Antibody Fv variants against an archaeal MIP18 family-like domain-containing protein

The target, an archaeal MIP18 family-like domain-containing protein: MPTEEEVEEQLREVIDPELDINIVDLGLVREIDIEDDRVEILMTLTTPGCPLHSVFDEMVRQEVGGLPGVNEVDVELTFEPRWTPEEMSDEARNEIGHLPGMAGGF

The starting Fv, with its heavy chain (HC) and light chain (LC) each numbered sequentially: VH: EVQLVESGGGLVQPGGSLRLSCAASGFKLILHYMNWVRQAPGKGLEWVGQIKNIAWGSTTHYAESVKGRFTISRDDSKNSLYLQMNSLKTEDTAVYYCARESRRGGSLRYWGQGTTVTVSS VL: DIVMTQTPLSLSVTPGQPASISCKSSQSLVDSDGDIYLNWVLQKPGQSPQRLIYEASRRASGVPDRFSGSGSGTDFTLKISRVEAEDVGVYYCMQDYDLRTFGQGTKLEIK

Co-folded model of the target and the binder:
Amino acid sequence: MPTEEEVEEQLREVIDPELDINIVDLGLVREIDIEDDRVEILMTLTTPGCPLHSVFDEMVRQEVGGLPGVNEVDVELTFEPRWTPEEMSDEARNEIGHLPGMAGGF
Amino acid sequence: EVQLVESGGGLVQPGGSLRLSCAASGFKLILHYMNWVRQAPGKGLEWVGQIKNIAWGSTTHYAESVKGRFTISRDDSKNSLYLQMNSLKTEDTAVYYCARESRRGGSLRYWGQGTTVTVSS
Amino acid sequence: DIVMTQTPLSLSVTPGQPASISCKSSQSLVDSDGDIYLNWVLQKPGQSPQRLIYEASRRASGVPDRFSGSGSGTDFTLKISRVEAEDVGVYYCMQDYDLRTFGQGTKLEIK
């Protein structure tokens, strides 16, 4: 059975292609539940209706499913409540703040 | 390994107050919903209340027997859960457990060892 | 509040024999998606409670397969196919359909 920390480390390999920031630091991961060889992940996206949601779903399943002792990965998306930039880590918020046009965009 | 350790129990007079703590390790509290459950001496289990995580506004729910007197809070930066108990009654005498809620099914998967609260004159 | 009623409240069982505990709820514990909000919890003597069964029939990690849960709607059953000495304790059903409430508990003893 993987640890929650091990699952989180694999989730950090999933990068949002628009923001170039991993989904953990973006605050997109809301819940992790580990039951034996099964990992359940509740996450959100920065924009509802993002066409990349299936790509995120597949990347999450691939990264977490590669962990020893994981045989099943369930990924659920939720948009209630809506994501806001306050959910990002301080480091992620600083990185966005240095990009032109992003300093006031959230 | 997941661990939950309750503390802060003791002897208190009726009408008094007490604050219980639950220290979590082996997981990040912010990713989970937490519950308090109590057990009076020689009696069964009684659910006390729940707190959701910050993504859900840390919303709380309480059993009717404690509503208005007990407050559940969390400090995710300290990985800790709290139960503030006010206007204590003798019927609040119990061992108090914190428990981590499972996402699927809402069951209570991990339990602490409990802390004893005695409300007596 | 949803009331949970267990029967019997006490069981005395010869080692190797089966045991069965009934739990009835005051309203259905099944949602519109068919998910079932009934759990079984075991408290062994001198120990904290531990999860035994969730979603009416799913065994928690490390629970022996001699334990099985069944039922839907308002009627649920926990069965132990062959009781062992380590199974002594108090068994509780718990609903989590609307808040949470426990049954009264069933004390299992070895005879």

All structures and changes in binding described here are predictions, and none has been measured.

(1) LC p.Ser61Ile, in CDR-L2, comes out far behind the starting Fv in the prediction. Serine hydrogen-bonds to target Asp36, which the hydrocarbon side chain of isoleucine cannot do. Losing that bond may matter, but the candidate cannot be placed reliably on the target.

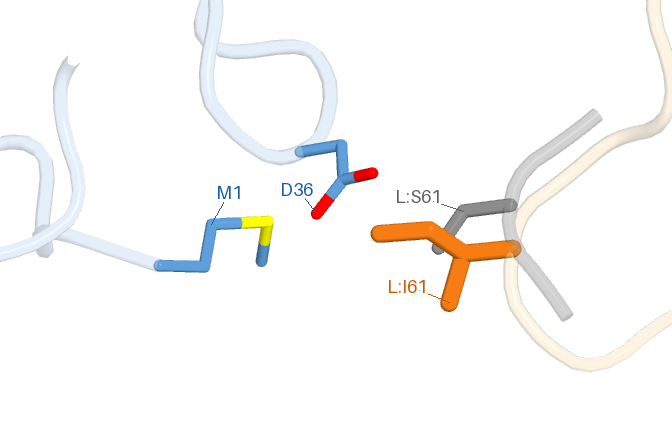
LC p.Ser61Ile, with the old side chain in gray, the new one in orange, and target Met1 and Asp36 in blue. Dashes in these pictures mark polar contacts in a single prediction; the text follows the consensus of the predictions, so the two can differ.

(2) HC p.Leu31Ile, in CDR-H1, is computed to be strongly unfavorable. Leucine rests against target Glu4, Arg30, Glu31 and Ile32, whereas isoleucine yields no dependable complex. The two are equal in size, so branching nearer the backbone may suit this surface poorly.

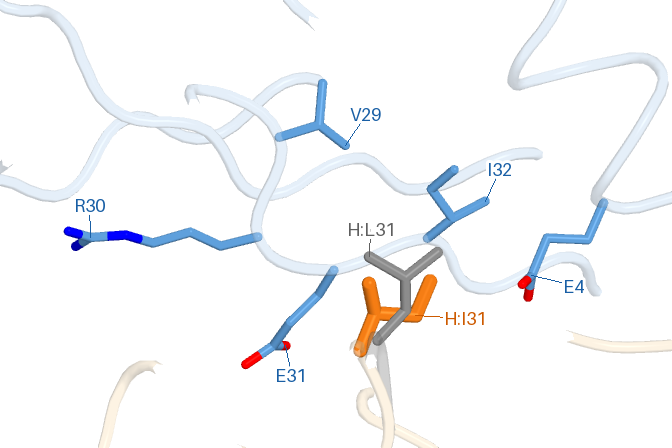
HC p.Leu31Ile beside target Glu4 and Val29 to Ile32.

(3) With HC p.Phe27Lys, also in CDR-H1, the candidate falls behind in the prediction. Phenylalanine only grazes target Glu4; lysine forms a salt bridge with it, lies against target Glu31 and hydrogen-bonds to the target Ile32 backbone. The Fv shifts, however, and although HC Ile30, Leu31 and His32 gain contacts, HC Lys28 loses its hold on target Glu4 and Glu8. That loss may outweigh the gains.

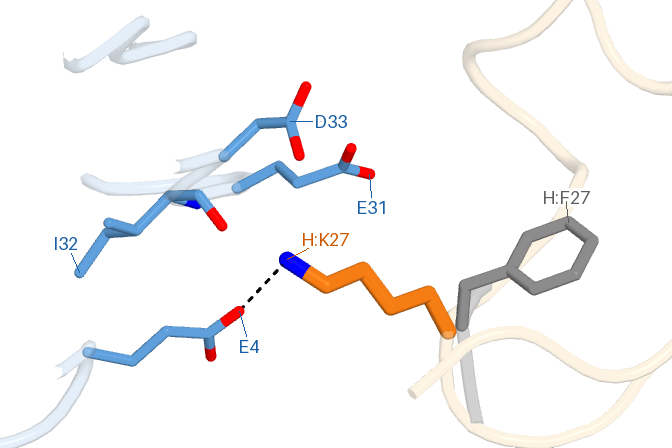
HC p.Phe27Lys with target Glu4, Glu31, Ile32 and Asp33.

(4) The framework replacement LC p.Tyr54Asn is computed to be very unfavorable. Tyrosine makes only marginal contact with target Glu35, yet with asparagine the docking becomes uncertain. So light a contact hardly explains the result; the ring may also support neighboring loops.

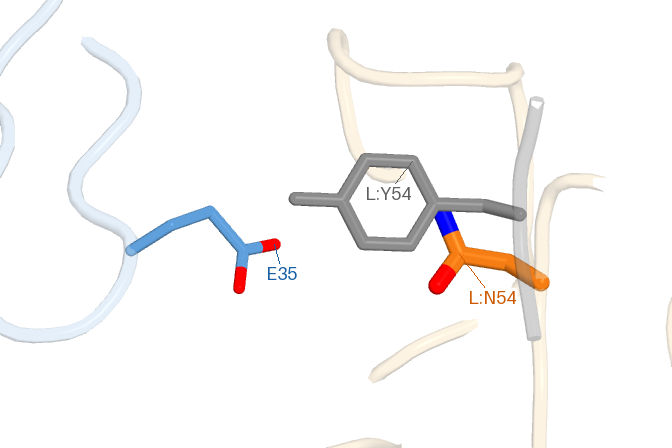
LC p.Tyr54Asn next to target Glu35.

(5) The prediction puts HC p.Lys28Ala, in CDR-H1, far behind. Despite lying near target Arg12, the lysine packs and pairs its charge with target Glu8, while its backbone hydrogen-bonds to target Glu4. Alanine gives no trustworthy placement, plausibly because it lacks the reach and charge to engage this acidic helix.

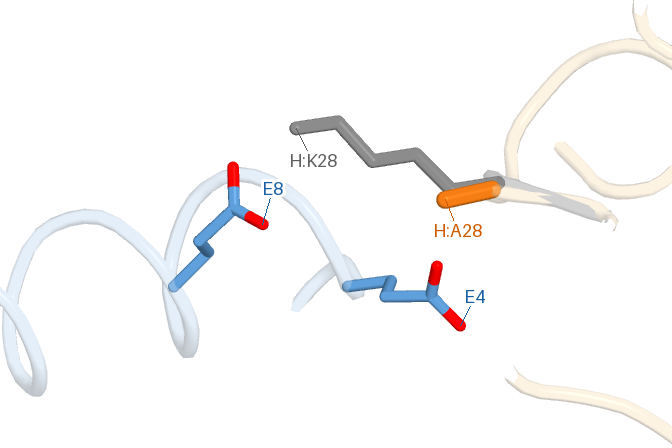
HC p.Lys28Ala with target Glu4 and Glu8.

(6) LC p.Ser61Asn, in CDR-L2, is strongly unfavorable in the computation. No reliable arrangement emerges to show whether the hydrogen bond to target Asp36 survives. Since polar asparagine and nonpolar isoleucine both fare badly, the small size of serine may count for more than polarity alone.

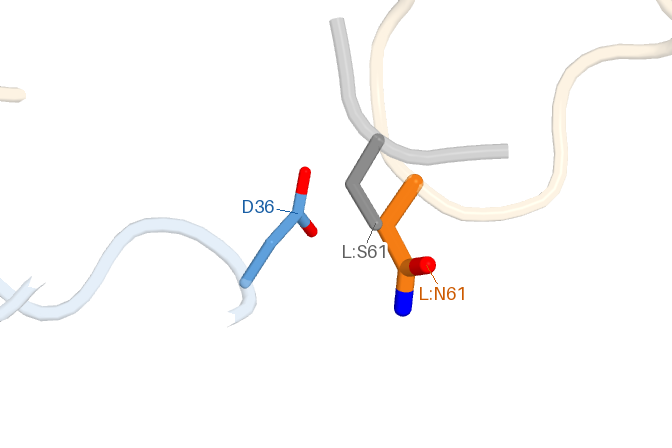
LC p.Ser61Asn beside target Asp36.

(7) HC p.Ile54Arg, in CDR-H2, comes out ahead in the prediction, and this candidate becomes the parent sequence. Isoleucine has no consistent partner, while arginine brushes target Glu86 and Glu87. Attraction to this acidic pair may compensate for losses elsewhere: packing of HC Leu31 on target Glu4 and of HC Tyr33 on target Glu31, and the hydrogen bond between the HC Arg103 backbone and target Asp33.

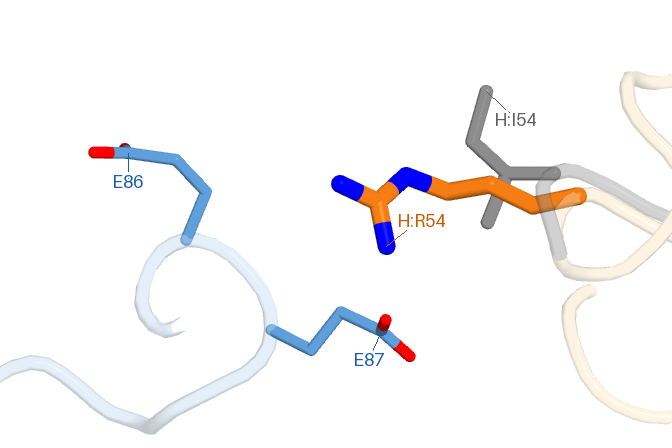
HC p.Ile54Arg with target Glu86 and Glu87.

(8) LC p.Asp96Ser, in CDR-L3, is computed to be favorable and is carried forward. Neither residue steadily touches the target, so contacts do not explain the gain. Removing a negative charge may ease longer-range repulsion from this acidic protein.

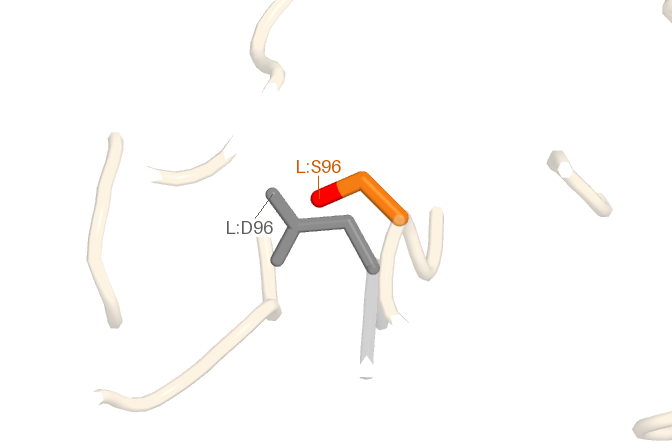
LC p.Asp96Ser, with no target residue close enough to draw.

(9) In CDR-H2, HC p.Ala55Gly comes out behind the parent sequence in the prediction. Alanine sits against target Arg30, whereas glycine merely skims that residue and target Pro81. The methyl group probably supplies useful packing and may also restrain the loop.

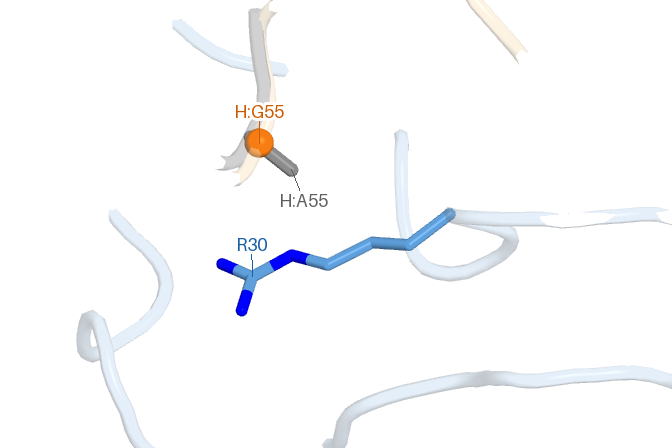
HC p.Ala55Gly next to target Arg30.

(10) HC p.Asn53Trp, in the same loop, is computed to be highly unfavorable. Asparagine hydrogen-bonds to the backbone of target Arg30, and with tryptophan the complex cannot be modelled with confidence. A bulky indole probably cannot fit where a compact amide approaches the main chain.

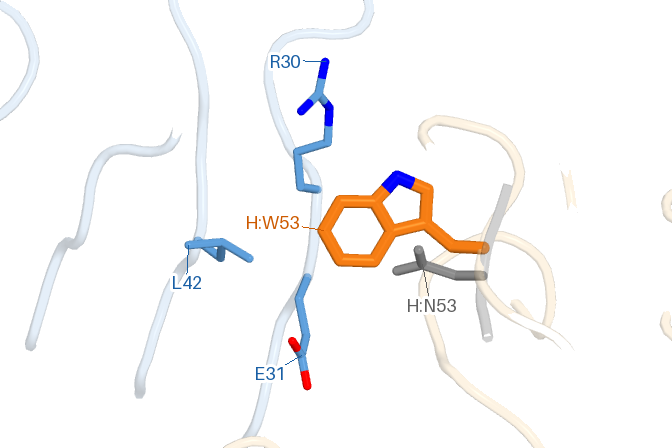
HC p.Asn53Trp with target Arg30, Glu31 and Leu42.

(11) HC p.Leu31Tyr, in CDR-H1, comes out far ahead in the prediction and joins the parent sequence. Leucine at this stage contacts target Glu4 and Val29 to Ile32. Tyrosine retains target Val29, Glu31 and Ile32, and adds packing and a hydrogen bond with target Glu8. Nearby, HC Tyr33 regains its packing against target Glu31, while HC His32 loses packing against target Glu4. Tyrosine seems to span the strand and helix with a polar tip that neither leucine nor isoleucine offers.

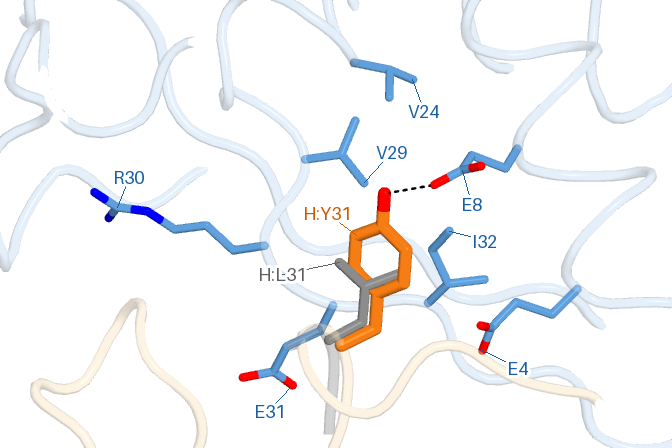
HC p.Leu31Tyr among target Glu4, Glu8, Val24 and Val29 to Ile32.

(12) The CDR-H2 replacement HC p.Arg54Phe is computed to be unfavorable. Arginine now has no persistent contact, whereas phenylalanine settles against target Glu80 and Pro81. HC Arg104 also packs against target Arg38, and LC Arg58 approaches that same positive charge. Arginine's advantage over both isoleucine and phenylalanine suggests that charge is worth more here than hydrophobic contact.

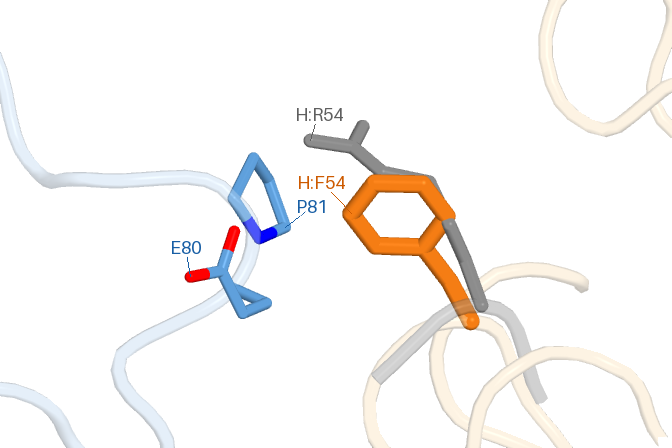
HC p.Arg54Phe with target Glu80 and Pro81.

(13) HC p.Ile30Asn, in CDR-H1, comes out about level in the prediction and is not retained. Both side chains only graze target Arg30, consistent with a peripheral position where polarity matters little.

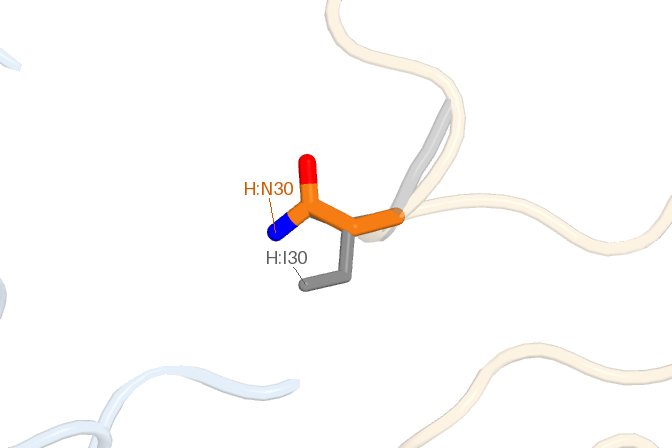
HC p.Ile30Asn, with no target residue near enough to be shown.

(14) The candidate bearing HC p.Ser102Tyr, in CDR-H3, falls far behind in the prediction. Serine lightly touches target Asp33 and Glu35, and tyrosine adds only faint contact with target Arg38 and Glu40. HC Arg100 and Arg104 gain salt bridges to target Asp33 and Asp74, respectively. Against this, HC Tyr33 and Arg103 lose packing on target Glu31 and Asp33, and LC Arg58 nears target Arg38. The large ring may disturb the fit along the strand.

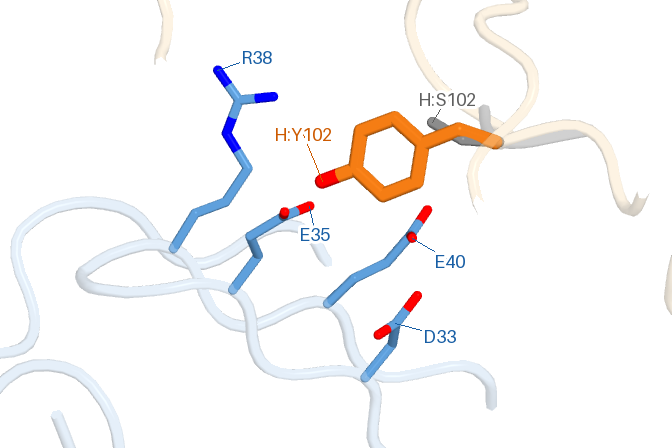
HC p.Ser102Tyr with target Asp33, Glu35, Arg38 and Glu40.

(15) LC p.Ser57Thr, in CDR-L2, is computed to be roughly neutral, and the parent sequence stands. Neither residue maintains contact with the target, so the extra methyl group presumably has little to affect.

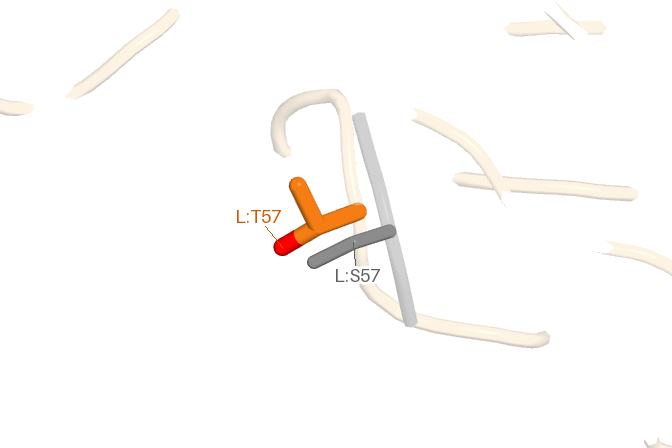
LC p.Ser57Thr, with no target residue within drawing range.

The best candidate overall carries HC p.Leu31Tyr + HC p.Ile54Arg + LC p.Asp96Ser. It comes out far ahead of the starting Fv in the prediction, with a confidently modelled interface.

Its sequence: VH: EVQLVESGGGLVQPGGSLRLSCAASGFKLIYHYMNWVRQAPGKGLEWVGQIKNRAWGSTTHYAESVKGRFTISRDDSKNSLYLQMNSLKTEDTAVYYCARESRRGGSLRYWGQGTTVTVSS VL: DIVMTQTPLSLSVTPGQPASISCKSSQSLVDSDGDIYLNWVLQKPGQSPQRLIYEASRRASGVPDRFSGSGSGTDFTLKISRVEAEDVGVYYCMQSYDLRTFGQGTKLEIK

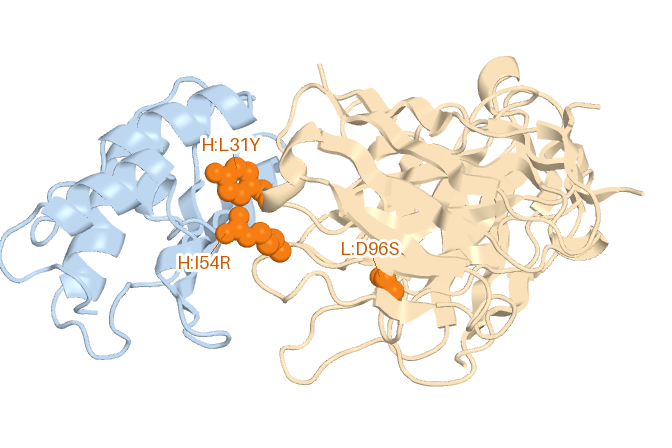
The whole final complex, with the target in pale blue, the Fv in pale orange and the side chains that differ from the start as orange spheres.

The predictions favor a binder that meets this target's acidic surface with positive charges and hydrogen-bond donors, mostly from the heavy chain. At the helix bearing target Glu4 and Glu8, they favor a long cation at HC Lys28 and a hydroxyl-bearing ring at HC Tyr31, supported by a hydrogen bond from HC His32. Target Arg30 is best met by compact residues: HC Asn53 for its backbone and HC Ala55 for packing.

Along the strands, HC Tyr33 and Trp56 hydrogen-bond to target Glu31, HC Arg103 pairs with target Glu31, Glu40 and Glu76, and HC Arg109 and LC Arg51 pair with target Glu35. These roles rest on modelled contacts alone, since none of these residues is varied. Away from the close contacts, the preference for HC Arg54 and LC Ser96 suggests a benefit from a more positive Fv.

The predictions disfavor enlarging HC Asn53, HC Ser102 or LC Ser61, trimming HC Lys28, HC Ala55 or LC Tyr54, and placing isoleucine at HC position 31. They also caution against added charge that displaces an existing anchor, as lysine does at HC position 27: a new salt bridge does not by itself improve predicted binding.